Student: How does a nanobody grip a site where greasy side chains lie among acidic ones and exposed backbone? The target is the ribosomal silencing factor RsfS from Atribacterota.

Target sequence: MYLKSNAKKIAIFFAQALEEKKAKDIVILDIKRISIIADYFIISTAQSTTHLKTLSNTIIKKLKESNINRNLIYEGNANTGWVLLDCGDVVIHLFSEEKRNYYHLEYIWQEAKKITAW

Starting nanobody: QVQLVESGGGLVQAGGSLRLSCAASGFTFPPLALYWYRQAPGKEREWVAAIDLRTGKTRYADSVKGRFTISRDNAKNTVYLQMNSLKPEDTAVYYCNVLNRDGGPEYYYYWGQGTQVTVSA

Backbone model:
Amino acid sequence: MYLKSNAKKIAIFFAQALEEKKAKDIVILDIKRISIIADYFIISTAQSTTHLKTLSNTIIKKLKESNINRNLIYEGNANTGWVLLDCGDVVIHLFSEEKRNYYHLEYIWQEAKKITAW
Amino acid sequence: QVQLVESGGGLVQAGGSLRLSCAASGFTFPPLALYWYRQAPGKEREWVAAIDLRTGKTRYADSVKGRFTISRDNAKNTVYLQMNSLKPEDTAVYYCNVLNRDGGPEYYYYWGQGTQVTVSA
């Protein structure tokens, strides 16, 4: 599948992959009009450290398998309860429930349009 | 301590030019993005221009496209807003706004004090 020119389709594709792997509370934030650093954020919750690692690896695998023309920058660590997968115009934040509740990332971006159905 | 200082504002006749500066200091991690906003008296603050400080990508509000240009000098940690073909409706206090992360998932916005731009007819 070729998704080079459509950040929204890529964001939805990743959200679907996370949903398939039972990630919780998946939100896509359309931040294009409020920030230049990306077009879409995806925020989701893992239920365990092992689950967070699985979700991270799923995104990495989907990026490779789908031949999506994006570089990936990995930050954070599943053991700390936060992983960032930065694909440039699509940025994925994966949290443990504890870290999701502590940081409240979507409150800072509350002006963004939310996409919760795809 | 994070500090953002705007300068370069002033009084100019319509059709004229000004260059605003935003000097940034005190950041532990390199900033992610810088925005220019403006606020005219009695109006809400509005976005004007943005630069992604990692890639150099820029965006402009439709009202200023083709007239304003954002640029940077990494050696001086300074971002500029070159404003050409100024109109009376550009009269406002101009603010720089920096977005950063402090080594983790949390995003922070920092605001300057603003600089006044007045464009006379």

Tutor: It has to cover nonpolar surface while finding partners for the polar groups it buries. All structures and effects here are computed predictions, with no experimental confirmation. Numbering is sequential along each chain, not by an antibody scheme. Mutations are always in the binder, and each variant is compared with the parent sequence, the best design so far.

Student: What about D52S/R59Y/P105S/Y109L? In the binder's CDR2, D52 and R59 lie against target I36, and R59 hydrogen-bonds to the backbone of target K32 and S35. In CDR3, P105 rests on target W82, F95 and Y103, while Y109 grazes target I34 and W109.

Tutor: It ranks far worse, and the model cannot place it reliably. With several contacts disturbed together, no single mutation can be blamed.

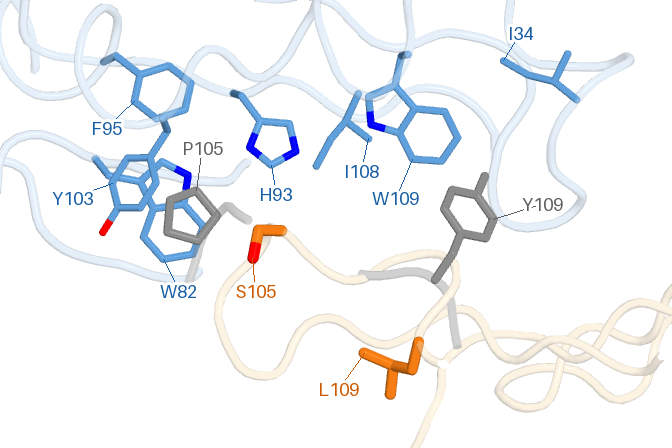
P105S and Y109L overlaid on the parent's pose near target W82, F95, Y103 and W109, with old side chains gray, new ones orange and target residues blue. Only one of the repeated predictions is pictured each time, with dashes for its possible hydrogen bonds; only those that persist from model to model count as bonds in the text.

Student: And I51F/D52M/K57L/T58M? Binder D52 and K57 press on target I36, which I51 and T58 only brush.

Tutor: It comes out far behind in the prediction, again without a dependable pose. Surrounding an isoleucine with greasy residues sounds attractive, but this combination may distort CDR2 or remove polar groups it needs.

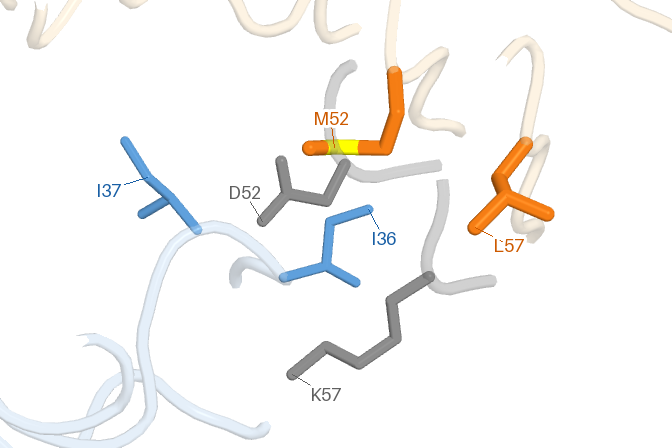
D52M and K57L beside target I36 and I37.

Student: R59V/R101P/P105S/Y109L alters binder positions 59, 105 and 109 again, plus R101, which forms a salt bridge with target E75.

Tutor: By the score it is far inferior, with no trustworthy placement. Losing two arginines and moving a proline could upset both polar pairing and the shape of CDR3. The start remains the parent sequence.

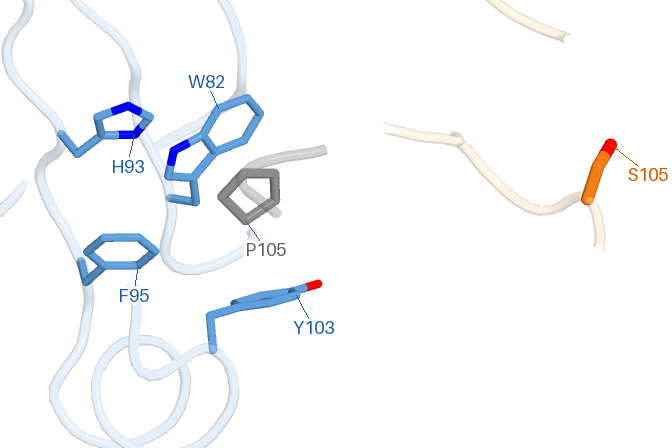
P105S overlaid on the parent's pose, near target W82, H93, F95 and Y103.

Student: What does T58I do alone? That threonine hardly reaches target I36.

Tutor: Predicted affinity increases, so this becomes the parent sequence. The isoleucine hardly reaches it either, but neighbouring binder K57 gains a salt bridge with target D39. The benefit may be indirect, through how CDR2 sits.

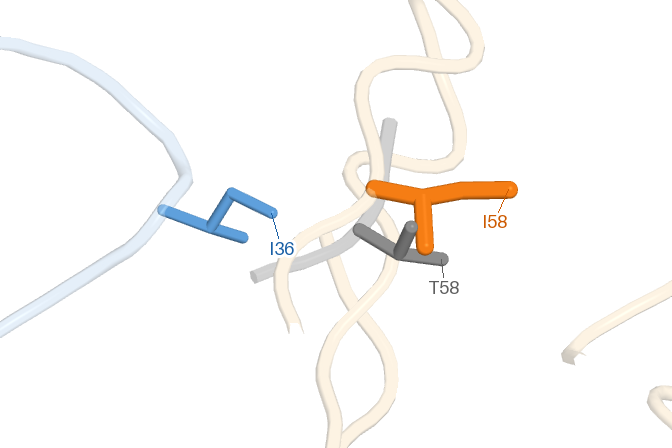
T58I near target I36.

Student: How about P30Q/D52N/E106Y/Y109Q? Binder P30, in CDR1, has no lasting contact. D52 lies on target I36, E106 on target Y103, and Y109 skims target W109.

Tutor: It ranks better, and all four carry forward. Binder N52 hydrogen-bonds to the backbone of target I36 and I37. Binder Y106 bonds to the backbone of target Y103 and covers that residue, L105 and I108. Neither glutamine makes steady contact. Binder R54 gains contacts with target N71 and I73, while binder Y35 and Y107 each lose a hydrogen bond. An amide that can donate to backbone and a ring on nonpolar surface are plausible gains, though neither is isolated.

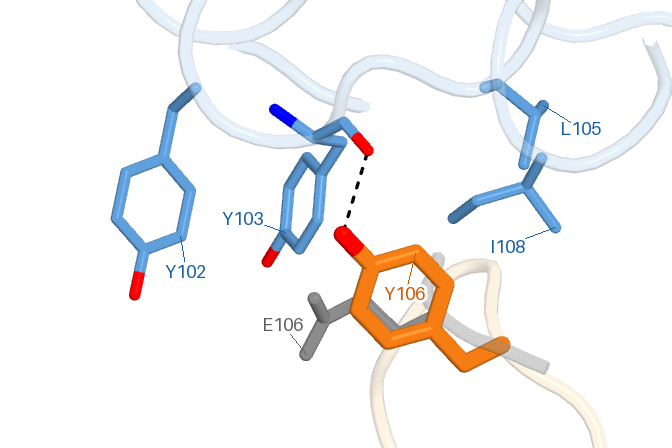
E106Y among target Y102, Y103, L105 and I108.

Student: And L99I/Y108K? Binder L99 sits against target I37, while Y108 has no steady partner.

Tutor: This variant is superior by the score and becomes the parent sequence. Binder I99 still meets target I37, K108 makes no lasting contact, and binder Y35 regains its bond to the backbone of target I36. These contacts don't reveal which mutation helps.

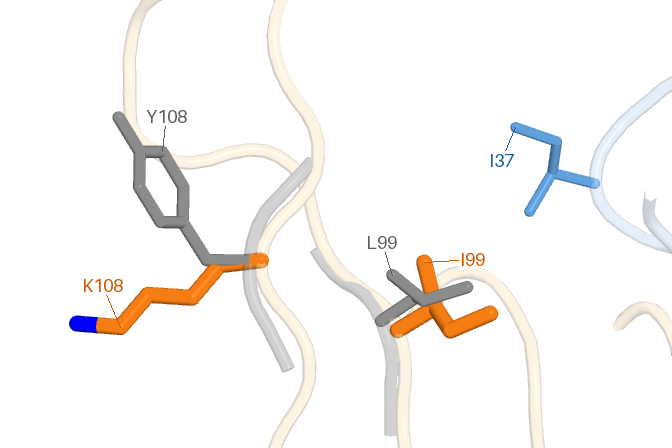
L99I and Y108K, with target I37.

Student: What of R101Y? The arginine now lies along target L84 and E75, with salt bridges to E75 and D86.

Tutor: Predicted affinity decreases. The tyrosine touches all three plus target I73 and hydrogen-bonds to D86, but both salt bridges go, as does the backbone bond from binder Y35. Broader packing apparently cannot replace a positive charge between two carboxylates.

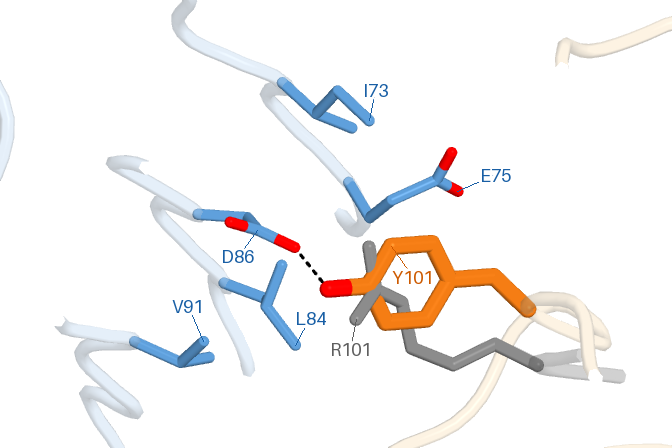
R101Y among target I73, E75, L84 and D86.

Student: Take Y35E/G104T. Binder Y35 leans on target I36 and bonds to its backbone, and G104 just grazes target W82.

Tutor: It ranks about the same, so the parent sequence stays. Binder E35 barely reaches target I36, T104 brushes target W82 and Y103, and binder N52 picks up packing on target I36. The tyrosine seems dispensable, unless other changes compensate.

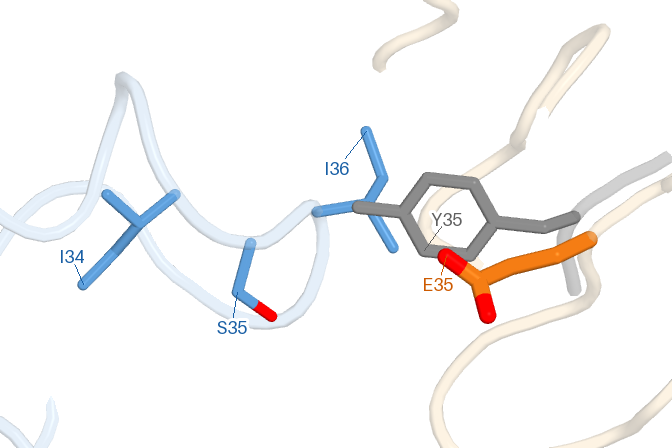
Y35E beside target I34, S35 and I36.

Student: What about R54Y/K57Y/G104W/P105I? Binder R54 pairs with target D86, lies on I73 and bonds to the backbone of N71. Binder K57 contacts target I36 and D39, while G104 and P105 adjoin the patch around target W82.

Tutor: It ranks far worse and has no credible pose. Two salt-bridging residues are lost as bulk enters CDR3, and either change could be costly.

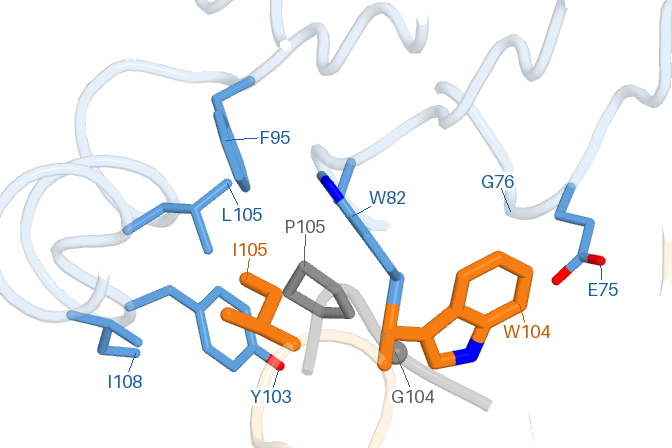
P105I and G104W near target W82, F95 and Y103.

Student: And Y35V alone, replacing the tyrosine that packs and hydrogen-bonds at target I36?

Tutor: It comes out about level in the prediction and is not kept. Valine makes only glancing contact with target I36. Since two such different replacements are tolerated, this position probably contributes little.

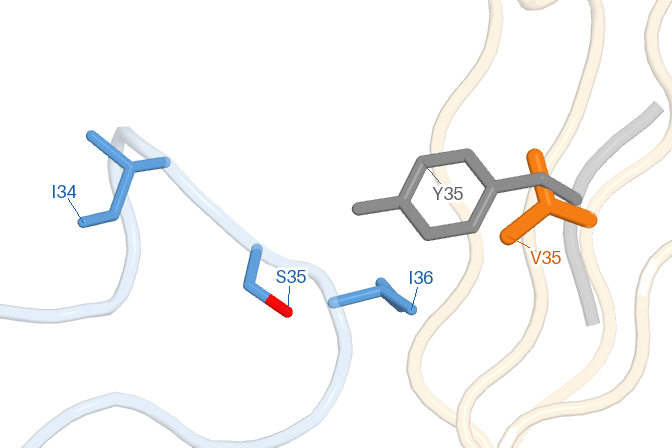
Y35V beside target I34, S35 and I36.

Student: How does G104W fare by itself, given the glycine's faint contact with target W82?

Tutor: It is inferior by the score, although the tryptophan settles against target Y103. Threonine was tolerated here alongside Y35E, so I suspect a problem with bulk rather than a strict need for glycine.

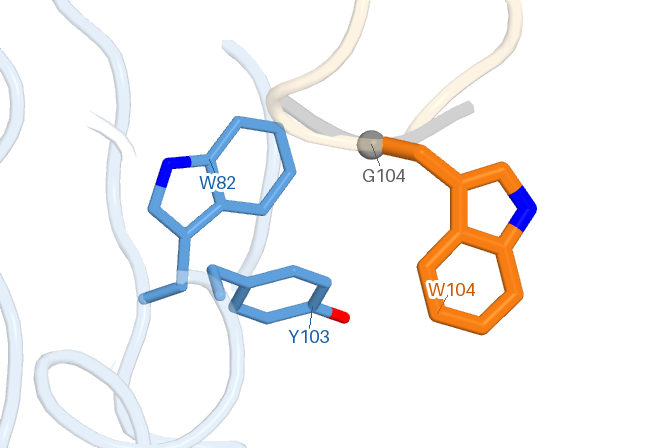
G104W near target W82 and Y103.

Student: Consider N52D/Y106F. Binder N52 bonds to the backbone of target I36 and I37. Binder Y106 bonds to that of target Y103 and covers Y103, L105 and I108.

Tutor: Predicted affinity decreases sharply. Binder F106 keeps the packing, but both positions lose their hydrogen bonds, and binder R54 shifts away from target N71 and I73. Aspartate lacks the amide's donor and phenylalanine lacks the hydroxyl, so either loss, or both, could be responsible.

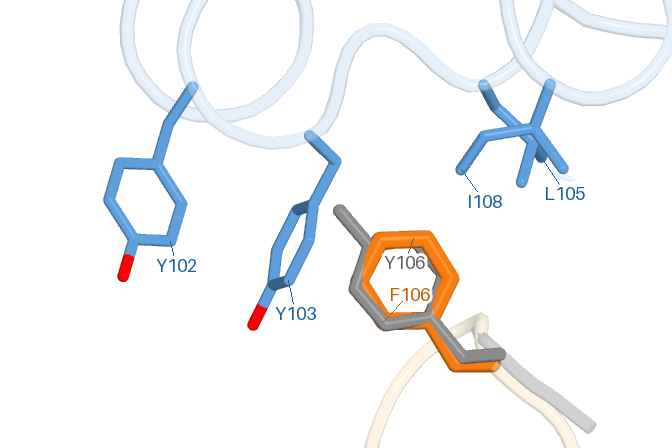
Y106F among target Y102, Y103, L105 and I108.

Student: I58T/I99L restores two starting residues. Binder I58 currently has no steady contact, and I99 rests on target I37.

Tutor: The variant ranks worse, so both isoleucines stay. Binder L99 still meets target I37, and T58 brushes target I36. Binder K57 gains a salt bridge with target D89 but leaves I36, and binder Y35 loses its backbone bond. One or both isoleucines may help position their neighbours.

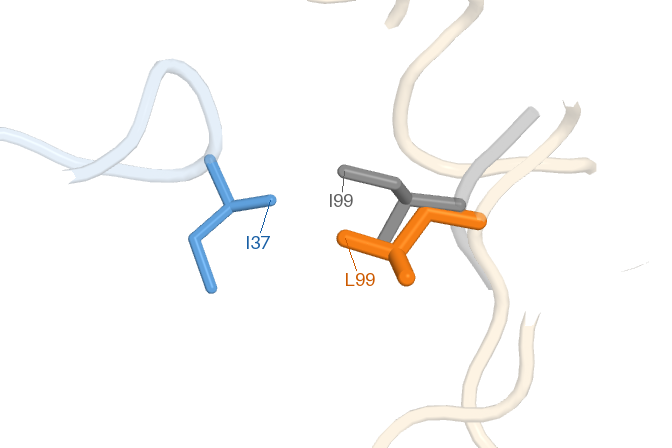
I99L against target I37.

Student: What about Y107V? That tyrosine lies against target I37, F41 and W109.

Tutor: Predicted affinity is essentially unchanged, and the parent sequence stands. Valine only skims target I37, and binder R101 loses its packing on target E75. The contacts don't explain why giving up so much costs so little.

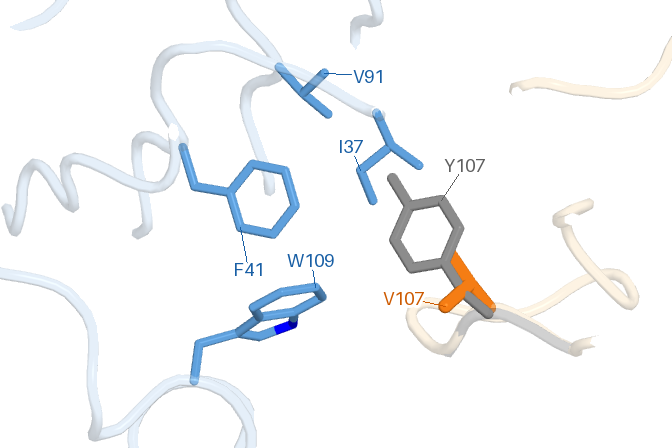
Y107V near target I37, F41, V91 and W109.

Student: And R101F, at the arginine that bridges target E75 and D86 and lies along L84?

Tutor: It comes out far behind in the prediction. Phenylalanine retains only target L84, and a new salt bridge from binder K57 to target D89 does not rescue it. The order suggests that these acids want a partner: arginine offers charge, tyrosine a hydrogen bond, phenylalanine neither.

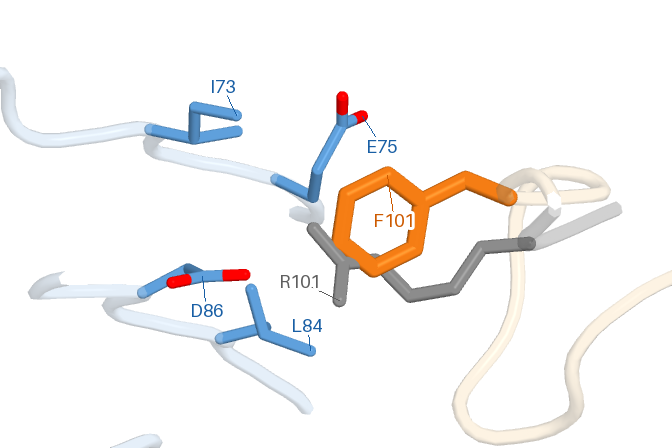
R101F near target I73, E75, L84 and D86.

Student: What happens with P105N, where the proline nestles against target W82, F95 and Y103?

Tutor: It is far inferior by the score. Asparagine holds no steady contact, and binder Y106 loses its backbone bond and its packing on target L105 and I108. Proline probably both fits the aromatic patch and holds the loop in shape for its neighbour.

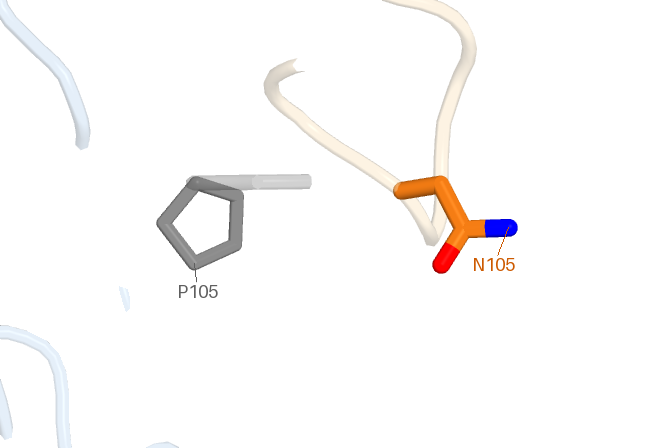
P105N, with the old binder laid onto the new pose and no target residue close enough to draw.

Student: And N52D/R54Y? Binder N52 bonds to the backbone of target I36 and I37, while R54 engages target N71, I73 and D86.

Tutor: Predicted affinity decreases greatly. Binder D52 loses both bonds, and Y54 keeps only target I73, giving up the salt bridge and backbone bond. Binder R59 gains a salt bridge with target D39, evidently too little. Both variants containing N52D do badly, which points toward asparagine without isolating it.

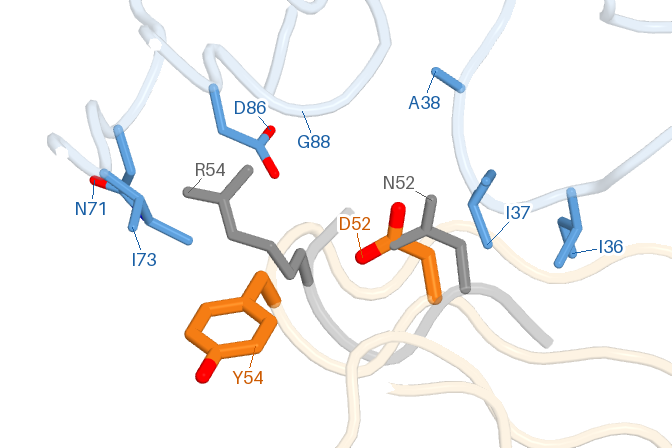
R54Y and N52D near target I36, I37, N71, I73 and D86.

Student: Which design is best overall?

Tutor: The one carrying P30Q/D52N/T58I/L99I/E106Y/Y108K/Y109Q. It ranks far better than the start, and its predicted interface is confident.

Final nanobody: QVQLVESGGGLVQAGGSLRLSCAASGFTFQPLALYWYRQAPGKEREWVAAINLRTGKIRYADSVKGRFTISRDNAKNTVYLQMNSLKPEDTAVYYCNVINRDGGPYYKQYWGQGTQVTVSA

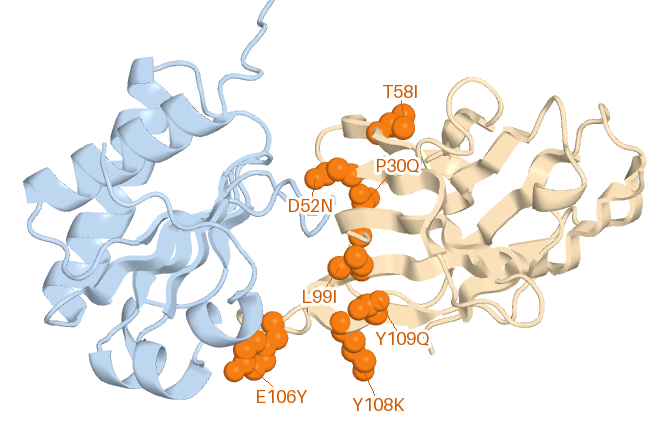
The final complex, with the target pale blue, the binder pale orange and side chains that differ from the start as orange spheres.

Student: So what does this target want from a binder?

Tutor: The predictions most clearly favor binder P105 against target W82, F95 and Y103, and a positive side chain, R101, between target E75 and D86. Evidence from combined mutations also favors an amide at binder 52 for the backbone of target I36 and I37, arginine at binder 54 for target D86, and tyrosine at binder 106 for target Y103, L105 and I108.

Binder I58 and I99 are worth keeping, and binder K57 and R59 supply polar contacts around target I36, though neither is tested alone. Binder positions 35 and 107 tolerate smaller residues. The predictions argue against replacing the salt-bridging arginines with aromatics, putting tryptophan at binder 104, swapping out the proline at 105, or giving up backbone hydrogen bonds at 52 and 106 together.